The target is a phosphatase from Abyssibacter: MSEALAAIRQYRRLGEHLHSAGQPTAAQLDQLGEAGIGLVINLALTDSDHAVPDEAQRLQAQGIVYSHQPIDFDAPSRAHLDRLGQTLSAHAQTSTLVHCAYNMRVSAMLFMHRVRHLHIAPAVALPDLLALWTPTGPWRALIDEVLVEQGHSPLPPNG

The starting binder is a nanobody, numbered sequentially along its chain: QVQLVESGGGLVQPGGSLRLSCAASGFDSSVYLLAWFRQAPGKEREGVSWLFISSGSTTYVDSVKDRFTISRHNANNTVYLQMNMLKPEDTAIYYCAALGYSSGYYFGGVKYYWGQGTQVTVSS

Here is the predicted structure of the unmutated complex.
Amino acid sequence: MSEALAAIRQYRRLGEHLHSAGQPTAAQLDQLGEAGIGLVINLALTDSDHAVPDEAQRLQAQGIVYSHQPIDFDAPSRAHLDRLGQTLSAHAQTSTLVHCAYNMRVSAMLFMHRVRHLHIAPAVALPDLLALWTPTGPWRALIDEVLVEQGHSPLPPNG
Amino acid sequence: QVQLVESGGGLVQPGGSLRLSCAASGFDSSVYLLAWFRQAPGKEREGVSWLFISSGSTTYVDSVKDRFTISRHNANNTVYLQMNMLKPEDTAIYYCAALGYSSGYYFGGVKYYWGQGTQVTVSS
Repeated sequence: MSEALAAIRQYRRLGEHLHSAGQPTAAQLDQLGEAGIGLVINLALTDSDHAVPDEAQRLQAQGIVYSHQPIDFDAPSRAHLDRLGQTLSAHAQTSTLVHCAYNMRVSAMLFMHRVRHLHIAPAVALPDLLALWTPTGPWRALIDEVLVEQGHSPLPPNG
Repeated sequence: QVQLVESGGGLVQPGGSLRLSCAASGFDSSVYLLAWFRQAPGKEREGVSWLFISSGSTTYVDSVKDRFTISRHNANNTVYLQMNMLKPEDTAIYYCAALGYSSGYYFGGVKYYWGQGTQVTVSS
């Protein structure tokens, strides 16, 4: 694992080719190509905390594919999960960084992706999510919907 | 306070039908999921059917798929489970459940609300 990747805020590695994090700084973005990243998917809004206005340009200068798939924190949807899944599937062998502002949107979406699309047991995927936050509101509802559709129980109650 | 009261259980022959009702009161916008669970003798309680309020999406465990239908009548806050083609294996106590955001708690989270249960017995 690259030392540069591990320094990114809220960084968490989820597999050989799958990295998640909060928003990298401009300097960290400039190091991603050397660290072996070939694809960056950004789920943050353009005006999210710590956004780097020229992020796409910095990544494209290194030959990195950039996909901006903004998710309003208050309105996650199945369509967002499907689009993320399609992009990840199309680049399954490419080392990929998926990031947002604080790895809250990303960790929830990747939990659902790993259960629904990669068929990872919820108990195996859940620690990676809970290390970062406990989803509430529309994120919890979407997670539970995905879980029951995949034949699992909703997440247990908090407390 | 959310309260759930089931009715409609009983004894029915194999192949028969029952409709379970769940009268709900105290619901607010924090309830996002309505469900039916069941517990057969000697078994753990298992989810049977789920209805997500915002999306209207419904899901069923495979063993009841195409035989059971969950629905909601918004005007009277009643949740239904229509059970058709009943089998002895469907014999259980059926529980209405609701999941809500912790609107009654200051920190985020989810709480389950349960009814008292209604017995369904499928026997000749």

All structures and mutation effects described here come from computation, not from experiment.

## Variant 1

Problem: Does Y32R/F52R/S57N reduce the binder's affinity for the target?

Solution: Yes, predicted affinity drops sharply, so the starting design remains the parent sequence. In the parent, the binder's Tyr32 (CDR1) packs on target Ala141 and hydrogen-bonds to Asp144. In CDR2, Phe52 lies against Asp144, Glu145 and Val148 of the same helix, and Ser57 hydrogen-bonds to Glu145.

The variant sits differently. Both arginines form salt bridges with Glu145, and Arg52 also pairs with Glu149 but approaches the like-charged target Arg78. Asn57 only grazes Val148 and Glu149. The new charge pairs apparently cannot replace the original fit.

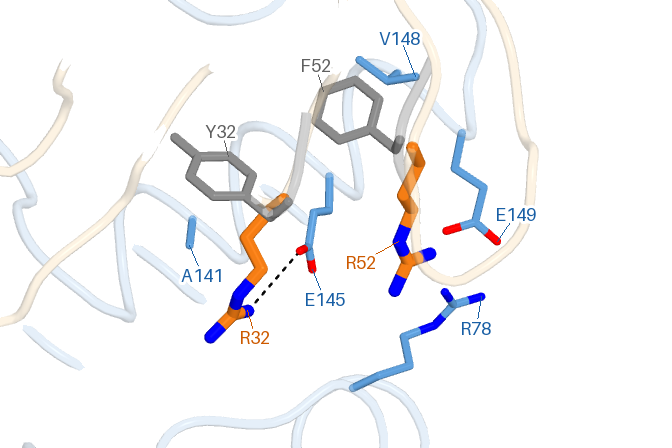
F52R and Y32R near target Arg78, Ala141, Glu145 and Glu149, with the parent overlaid on the new pose (old side chains gray, new orange, target blue). The close-ups each come from a single predicted structure, whose polar contacts are dashed; some don't hold up in repeat predictions, and the text doesn't count them.

## Variant 2

Problem: Would Y32N/S57G/V110I bind the target any differently from the parent sequence?

Solution: Yes, much more weakly in the prediction, and the parent stays. No reliable pose emerges, so only the old contacts offer clues. Asparagine lacks Tyr32's reach, and glycine removes Ser57's hydroxyl. Isoleucine enlarges Val110 in CDR3, which packs on target Arg140 and forms a backbone hydrogen bond with Asn158. Any of these could be responsible.

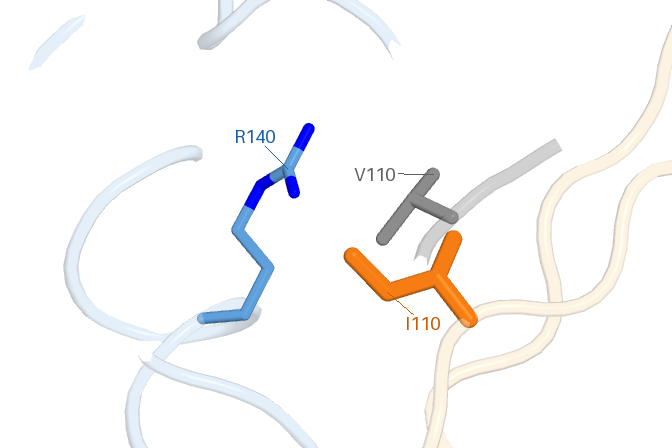
V110I beside target Arg140.

## Variant 3

Problem: Would the W50F/S57L/G108H variant outcompete the parent sequence for the target?

Solution: No, it is expected to lose by a wide margin and is discarded. Its placement is uncertain. Phenylalanine offers less surface than Trp50 (CDR2), which packs on target Val148, and leucine cannot keep Ser57's hydrogen bond to Glu145. Histidine adds bulk where Gly108 (CDR3) brushes target Thr136.

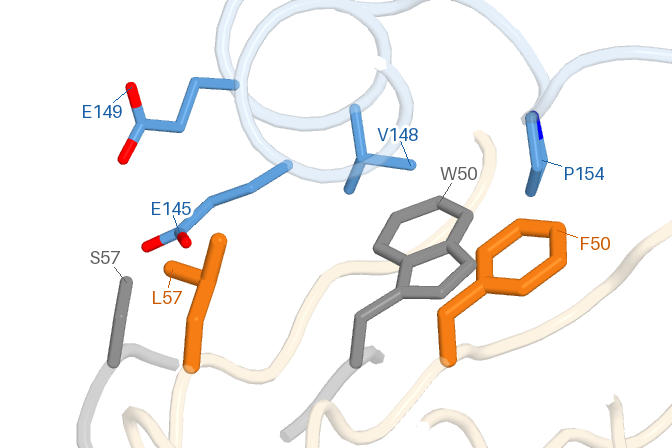
S57L and W50F near target Glu145, Val148, Glu149 and Pro154.

## Variant 4

Problem: Label Y32W/Y101M as gain, loss or neutral with respect to binding.

Solution: A large predicted loss, with no dependable pose, so the parent is kept. Tyr101 in CDR3 packs on target Gly137 and hydrogen-bonds to its backbone. Methionine has neither ring nor hydroxyl, while tryptophan changes the shape and bonding geometry that Tyr32 presents to Asp144. Both tyrosines may need to pack and hydrogen-bond at once.

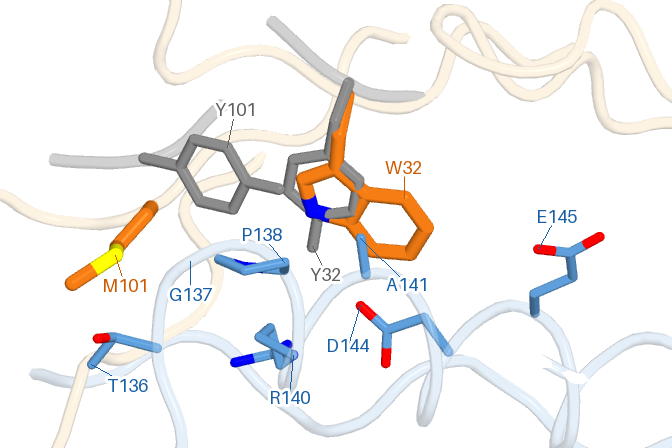
Y32W and Y101M overlaid on the parent's pose, near target Gly137, Ala141 and Asp144.

## Variant 5

Problem: Could Y32F/G108V weaken the interaction with the target?

Solution: Yes, it likely weakens it greatly according to the model, which cannot settle on a pose. The parent stands. Phe32 retains the ring that meets target Ala141 but lacks the hydroxyl for Asp144. That hints at an important hydrogen bond, although valine at 108 could equally strain CDR3 near Thr136.

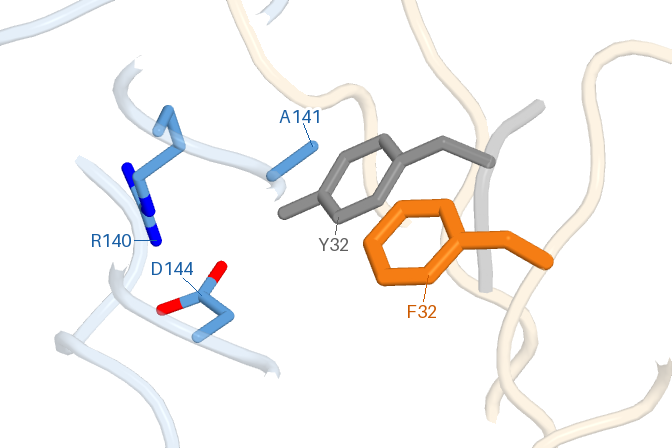
Y32F near target Arg140, Ala141 and Asp144.

## Variant 6

Problem: Does Y32F/F52M reduce affinity for the target?

Solution: Yes, computed affinity falls steeply, and the variant is dropped. Again there is no trustworthy pose. Tyr32's hydroxyl is gone, and flexible methionine replaces the flat Phe52 ring lying across target Asp144, Glu145 and Val148. Two poor variants now share Y32F, but neither tests it alone.

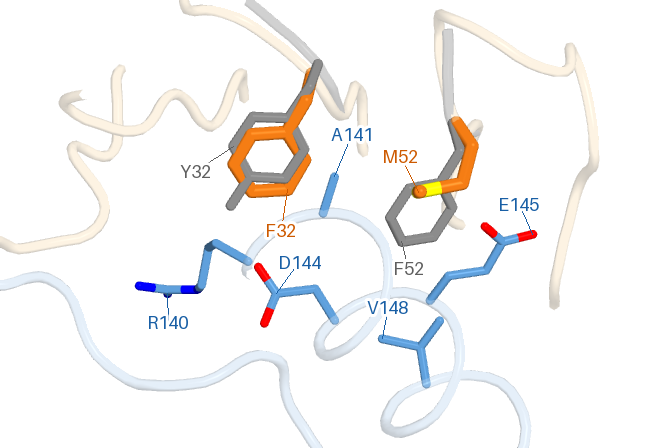
F52M and Y32F overlaid on the parent's pose, near target Ala141, Asp144, Glu145 and Val148.

## Variant 7

Problem: Would Y32D/F52Y bind any differently from the parent sequence?

Solution: Yes, it is predicted to bind far more weakly, leaving the parent unchanged. The binding arrangement is unresolved. Aspartate would put negative charge where Tyr32 bonds to the negative target Asp144, plausibly causing repulsion. Tyr52 keeps the ring against the helix, but whether its extra hydroxyl fits is unknown.

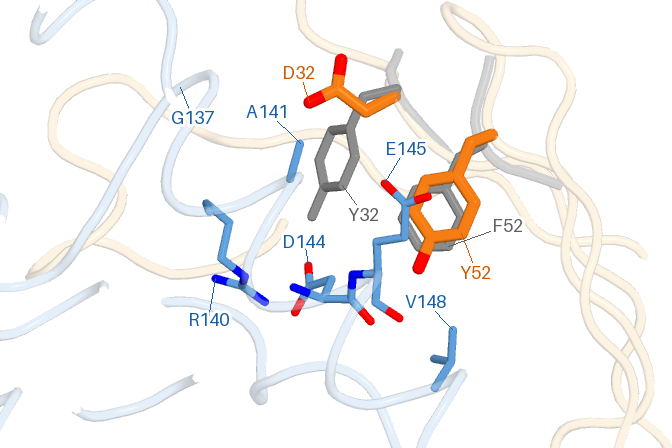
F52Y and Y32D overlaid on the parent's pose, near target Ala141, Asp144, Glu145 and Val148.

## Variant 8

Problem: Would W50Y/T59W/Y101H outcompete the parent sequence?

Solution: No, the model puts it far behind and cannot place it reliably, so the parent continues. Trp50 and Thr59 in CDR2 both pack on target Val148, and shrinking one while greatly enlarging the other may spoil that fit. Histidine may also be too short to keep Tyr101's bond to Gly137.

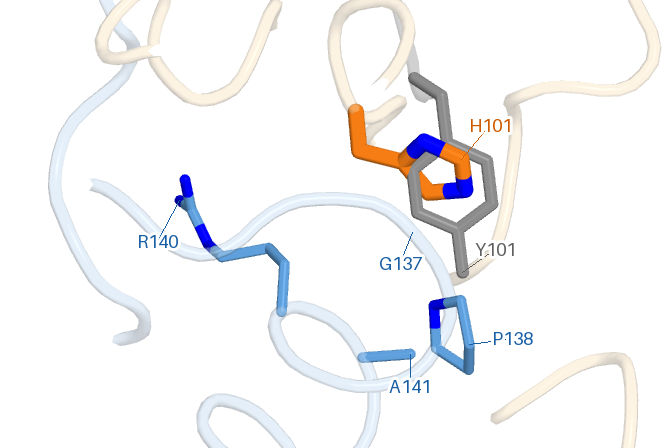
Y101H overlaid on the parent's pose, near target Gly137, Pro138, Arg140 and Ala141.

## Variant 9

Problem: Label V31I/Y112E as gain, loss or neutral for binding.

Solution: A predicted gain, and this variant becomes the parent sequence. Position 31 in CDR1 has no consistent target contact with either side chain. Glu112 in CDR3 packs on target Pro157 as tyrosine did, so that contact needs no aromatic ring. The binder's Leu99 (CDR3) loses its packing on target Pro154. These contacts do not explain the improvement.

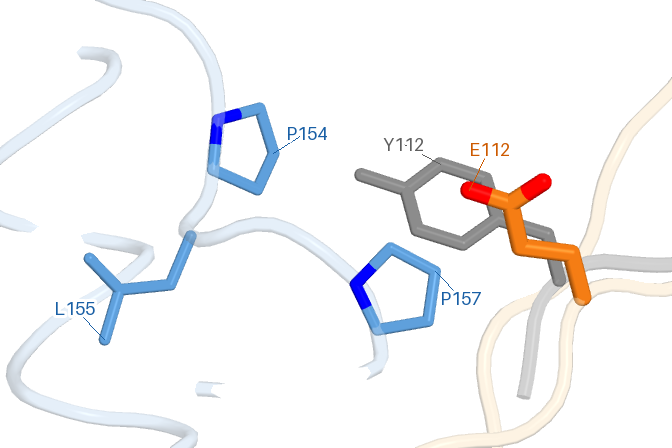
Y112E near target Pro154, Leu155 and Pro157.

## Variant 10

Problem: Could S102T/Y105R/E112D weaken the interaction?

Solution: Unlikely; it is predicted to strengthen it, and all three mutations join the parent sequence. CDR3 positions 102 and 105 make no lasting target contact before or after, and the shorter Asp112 still packs on target Pro157. Elsewhere, the binder's Leu33 and Leu99 gain packing on Pro154, and Val110 adds a backbone hydrogen bond with Asn158. The benefit may be indirect, with CDR3 settling better against the target's C-terminal loop.

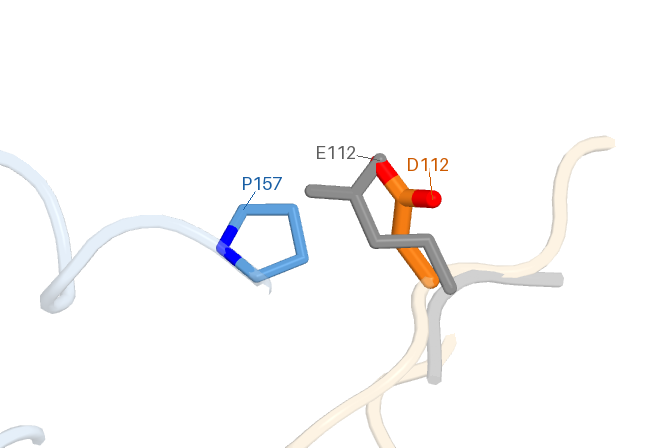
E112D beside target Pro157.

## Variant 11

Problem: Does Y101I/V110P reduce affinity for the target?

Solution: Yes, modelled affinity decreases greatly, no credible pose is found, and the parent is retained. In this parent, Tyr101 packs on target Gly137 and Arg140 and bonds to the Gly137 backbone, a bond isoleucine's side chain cannot make. Val110's backbone pairs with Asn158 and Gly159. Proline lacks a backbone NH and would probably disrupt that pairing.

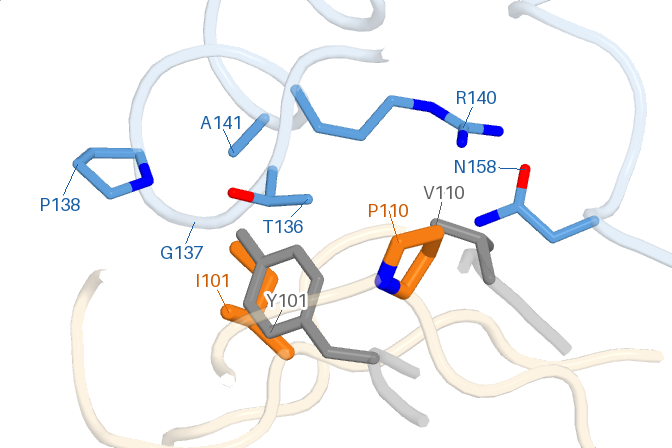
Y101I and V110P near target Gly137, Arg140 and Asn158.

## Variant 12

Problem: Would G108S/G109Q bind any differently from the parent sequence?

Solution: Yes, far more weakly by prediction, so neither mutation is kept. The parent's Gly108 hydrogen-bonds through its backbone to target Thr136, whereas Ser108 only packs there. Gln109 packs on Asn158, which glycine merely skimmed. The extra packing does not help, perhaps because this stretch of CDR3 needs backbone shapes that glycine adopts most easily.

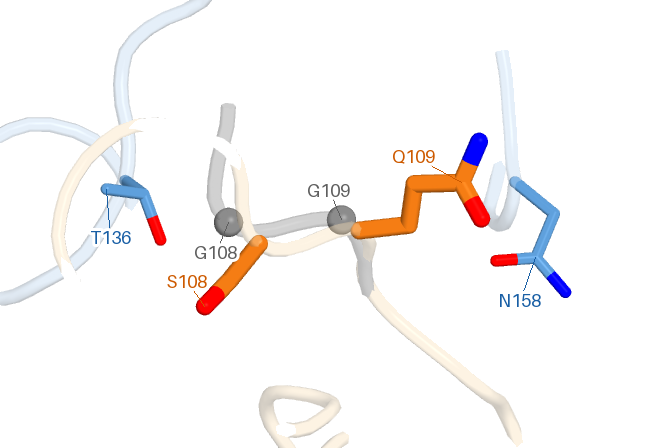
G108S and G109Q beside target Thr136 and Asn158.

## Variant 13

Problem: Would Y32W/Y101S outcompete the parent sequence?

Solution: No, it is expected to lose heavily, and the parent stays. The model leaves its position in doubt. The parent's Tyr32 now hydrogen-bonds to both target Arg140 and Asp144, a dual role tryptophan is ill suited to. Ser101 keeps a hydroxyl but probably lacks the length to reach Gly137 or cover Arg140.

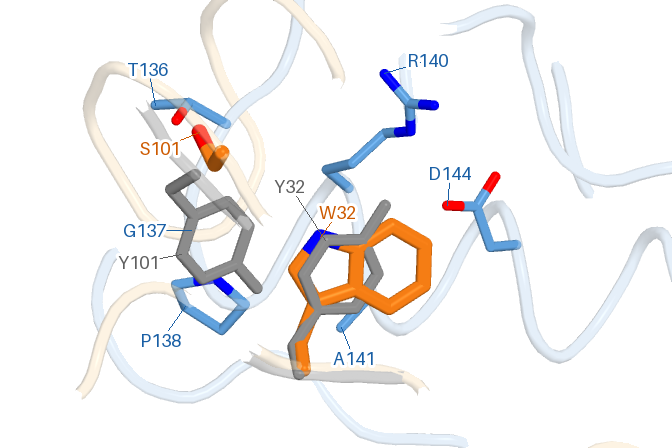
Y32W and Y101S overlaid on the parent's pose, near target Gly137, Arg140, Ala141 and Asp144.

## Variant 14

Problem: Label S55F/V110S as gain, loss or neutral for binding.

Solution: A large computed loss, without a convincing pose, and it is set aside. Phenylalanine puts a bulky nonpolar ring where Ser55 (CDR2) lightly meets target Glu145. Ser110 could keep the backbone bonds but offers less packing on Arg140. Larger, rigid and polar replacements for Val110 have all fared badly, suggesting a specific fit, though each came with other mutations.

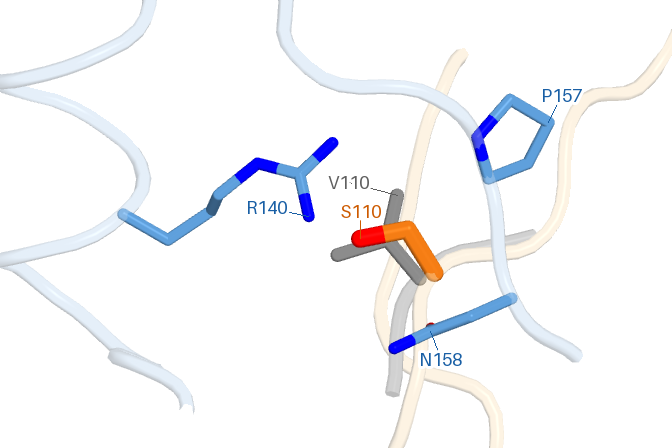
V110S overlaid on the parent's pose, near target Arg140, Pro157 and Asn158.

## Variant 15

Problem: Could G109E/D112E weaken the interaction?

Solution: Yes, a marked weakening is predicted, and the parent holds. Glu109 packs on target Asn158, and Glu112 keeps the Pro157 contact. Val110 gains packing and a backbone bond with Pro157 but loses one such bond with Asn158. The binder also loses Tyr32's bond to Arg140 and Leu33's packing on Pro154. As with Gln109, a side chain here may displace the loop, though the return to Glu112 could contribute.

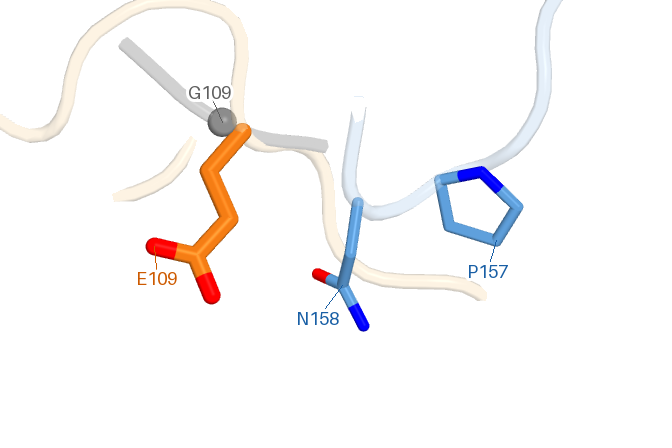
G109E near target Pro157 and Asn158.

## Variant 16

Problem: Does L99R/G100A reduce affinity for the target?

Solution: No, predicted affinity increases, and both mutations are adopted. Leu99 packed on target Pro154. Arg99 instead forms a salt bridge with Asp144 and hydrogen-bonds to the Leu155 backbone, which seems to outweigh its closeness to the positive target Arg140. Ala100, like the glycine before it, has no stable target contact but might stiffen CDR3, so the credit cannot be divided.

Elsewhere, Ser55 gains a hydrogen bond to target Glu145, the backbone of Tyr106 gains one to Thr136, and Val110 packs on Pro157. The Tyr32 bond to Arg140 and Leu33 packing on Pro154 disappear.

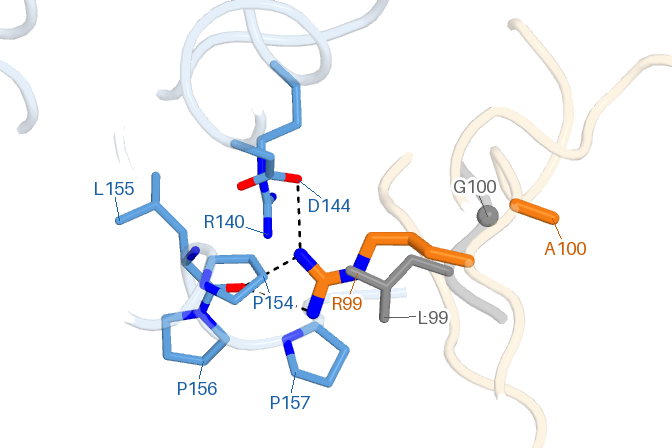
L99R and G100A near target Arg140, Asp144, Pro154 and Leu155.

## What the predictions favor

The best design overall carries V31I/L99R/G100A/S102T/Y105R/Y112D and is predicted to bind far better than the start, with a confidently modelled interface: QVQLVESGGGLVQPGGSLRLSCAASGFDSSIYLLAWFRQAPGKEREGVSWLFISSGSTTYVDSVKDRFTISRHNANNTVYLQMNMLKPEDTAIYYCAARAYTSGRYFGGVKDYWGQGTQVTVSS

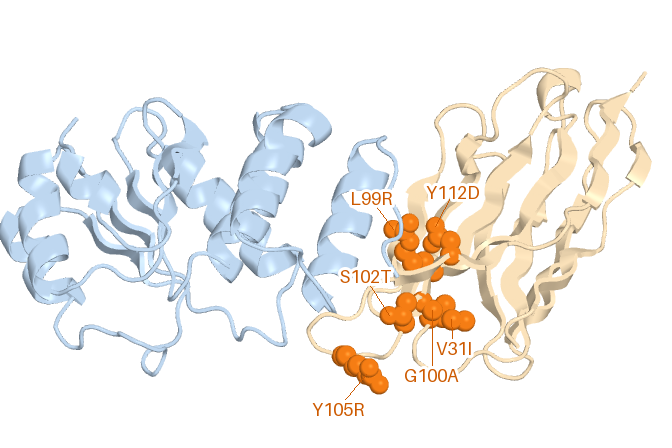
The final complex, with the target pale blue, the binder pale orange and side chains that differ from the start as orange spheres.

Every variant changes several residues, so preferences at single positions are inferences. Against the target helix, the predictions favor tyrosine at binder position 32 for Ala141 and Asp144, and Trp50, Phe52 and Thr59 packed around Val148. Small hydroxyl side chains at 55 and 57 suit Glu145, with Ser57 also reaching Glu149. Arginine at 99 links Asp144 to the Leu155 backbone.

Against the target loops, they favor binder Tyr101 on Gly137, Tyr106 on Phe73 and Thr136, and Thr102 on Gly159. Val110 packs on Arg140 and Pro157 while its backbone pairs with Asn158 and Gly159, and a short aspartate at 112 suffices for Pro157.

The predictions argue against replacing Tyr32, Tyr101 or Val110, adding side chains at Gly108 and Gly109, or trading the helix-facing aromatic rings for charges. The gains come from variants that leave these residues intact and adjust mainly other CDR3 positions.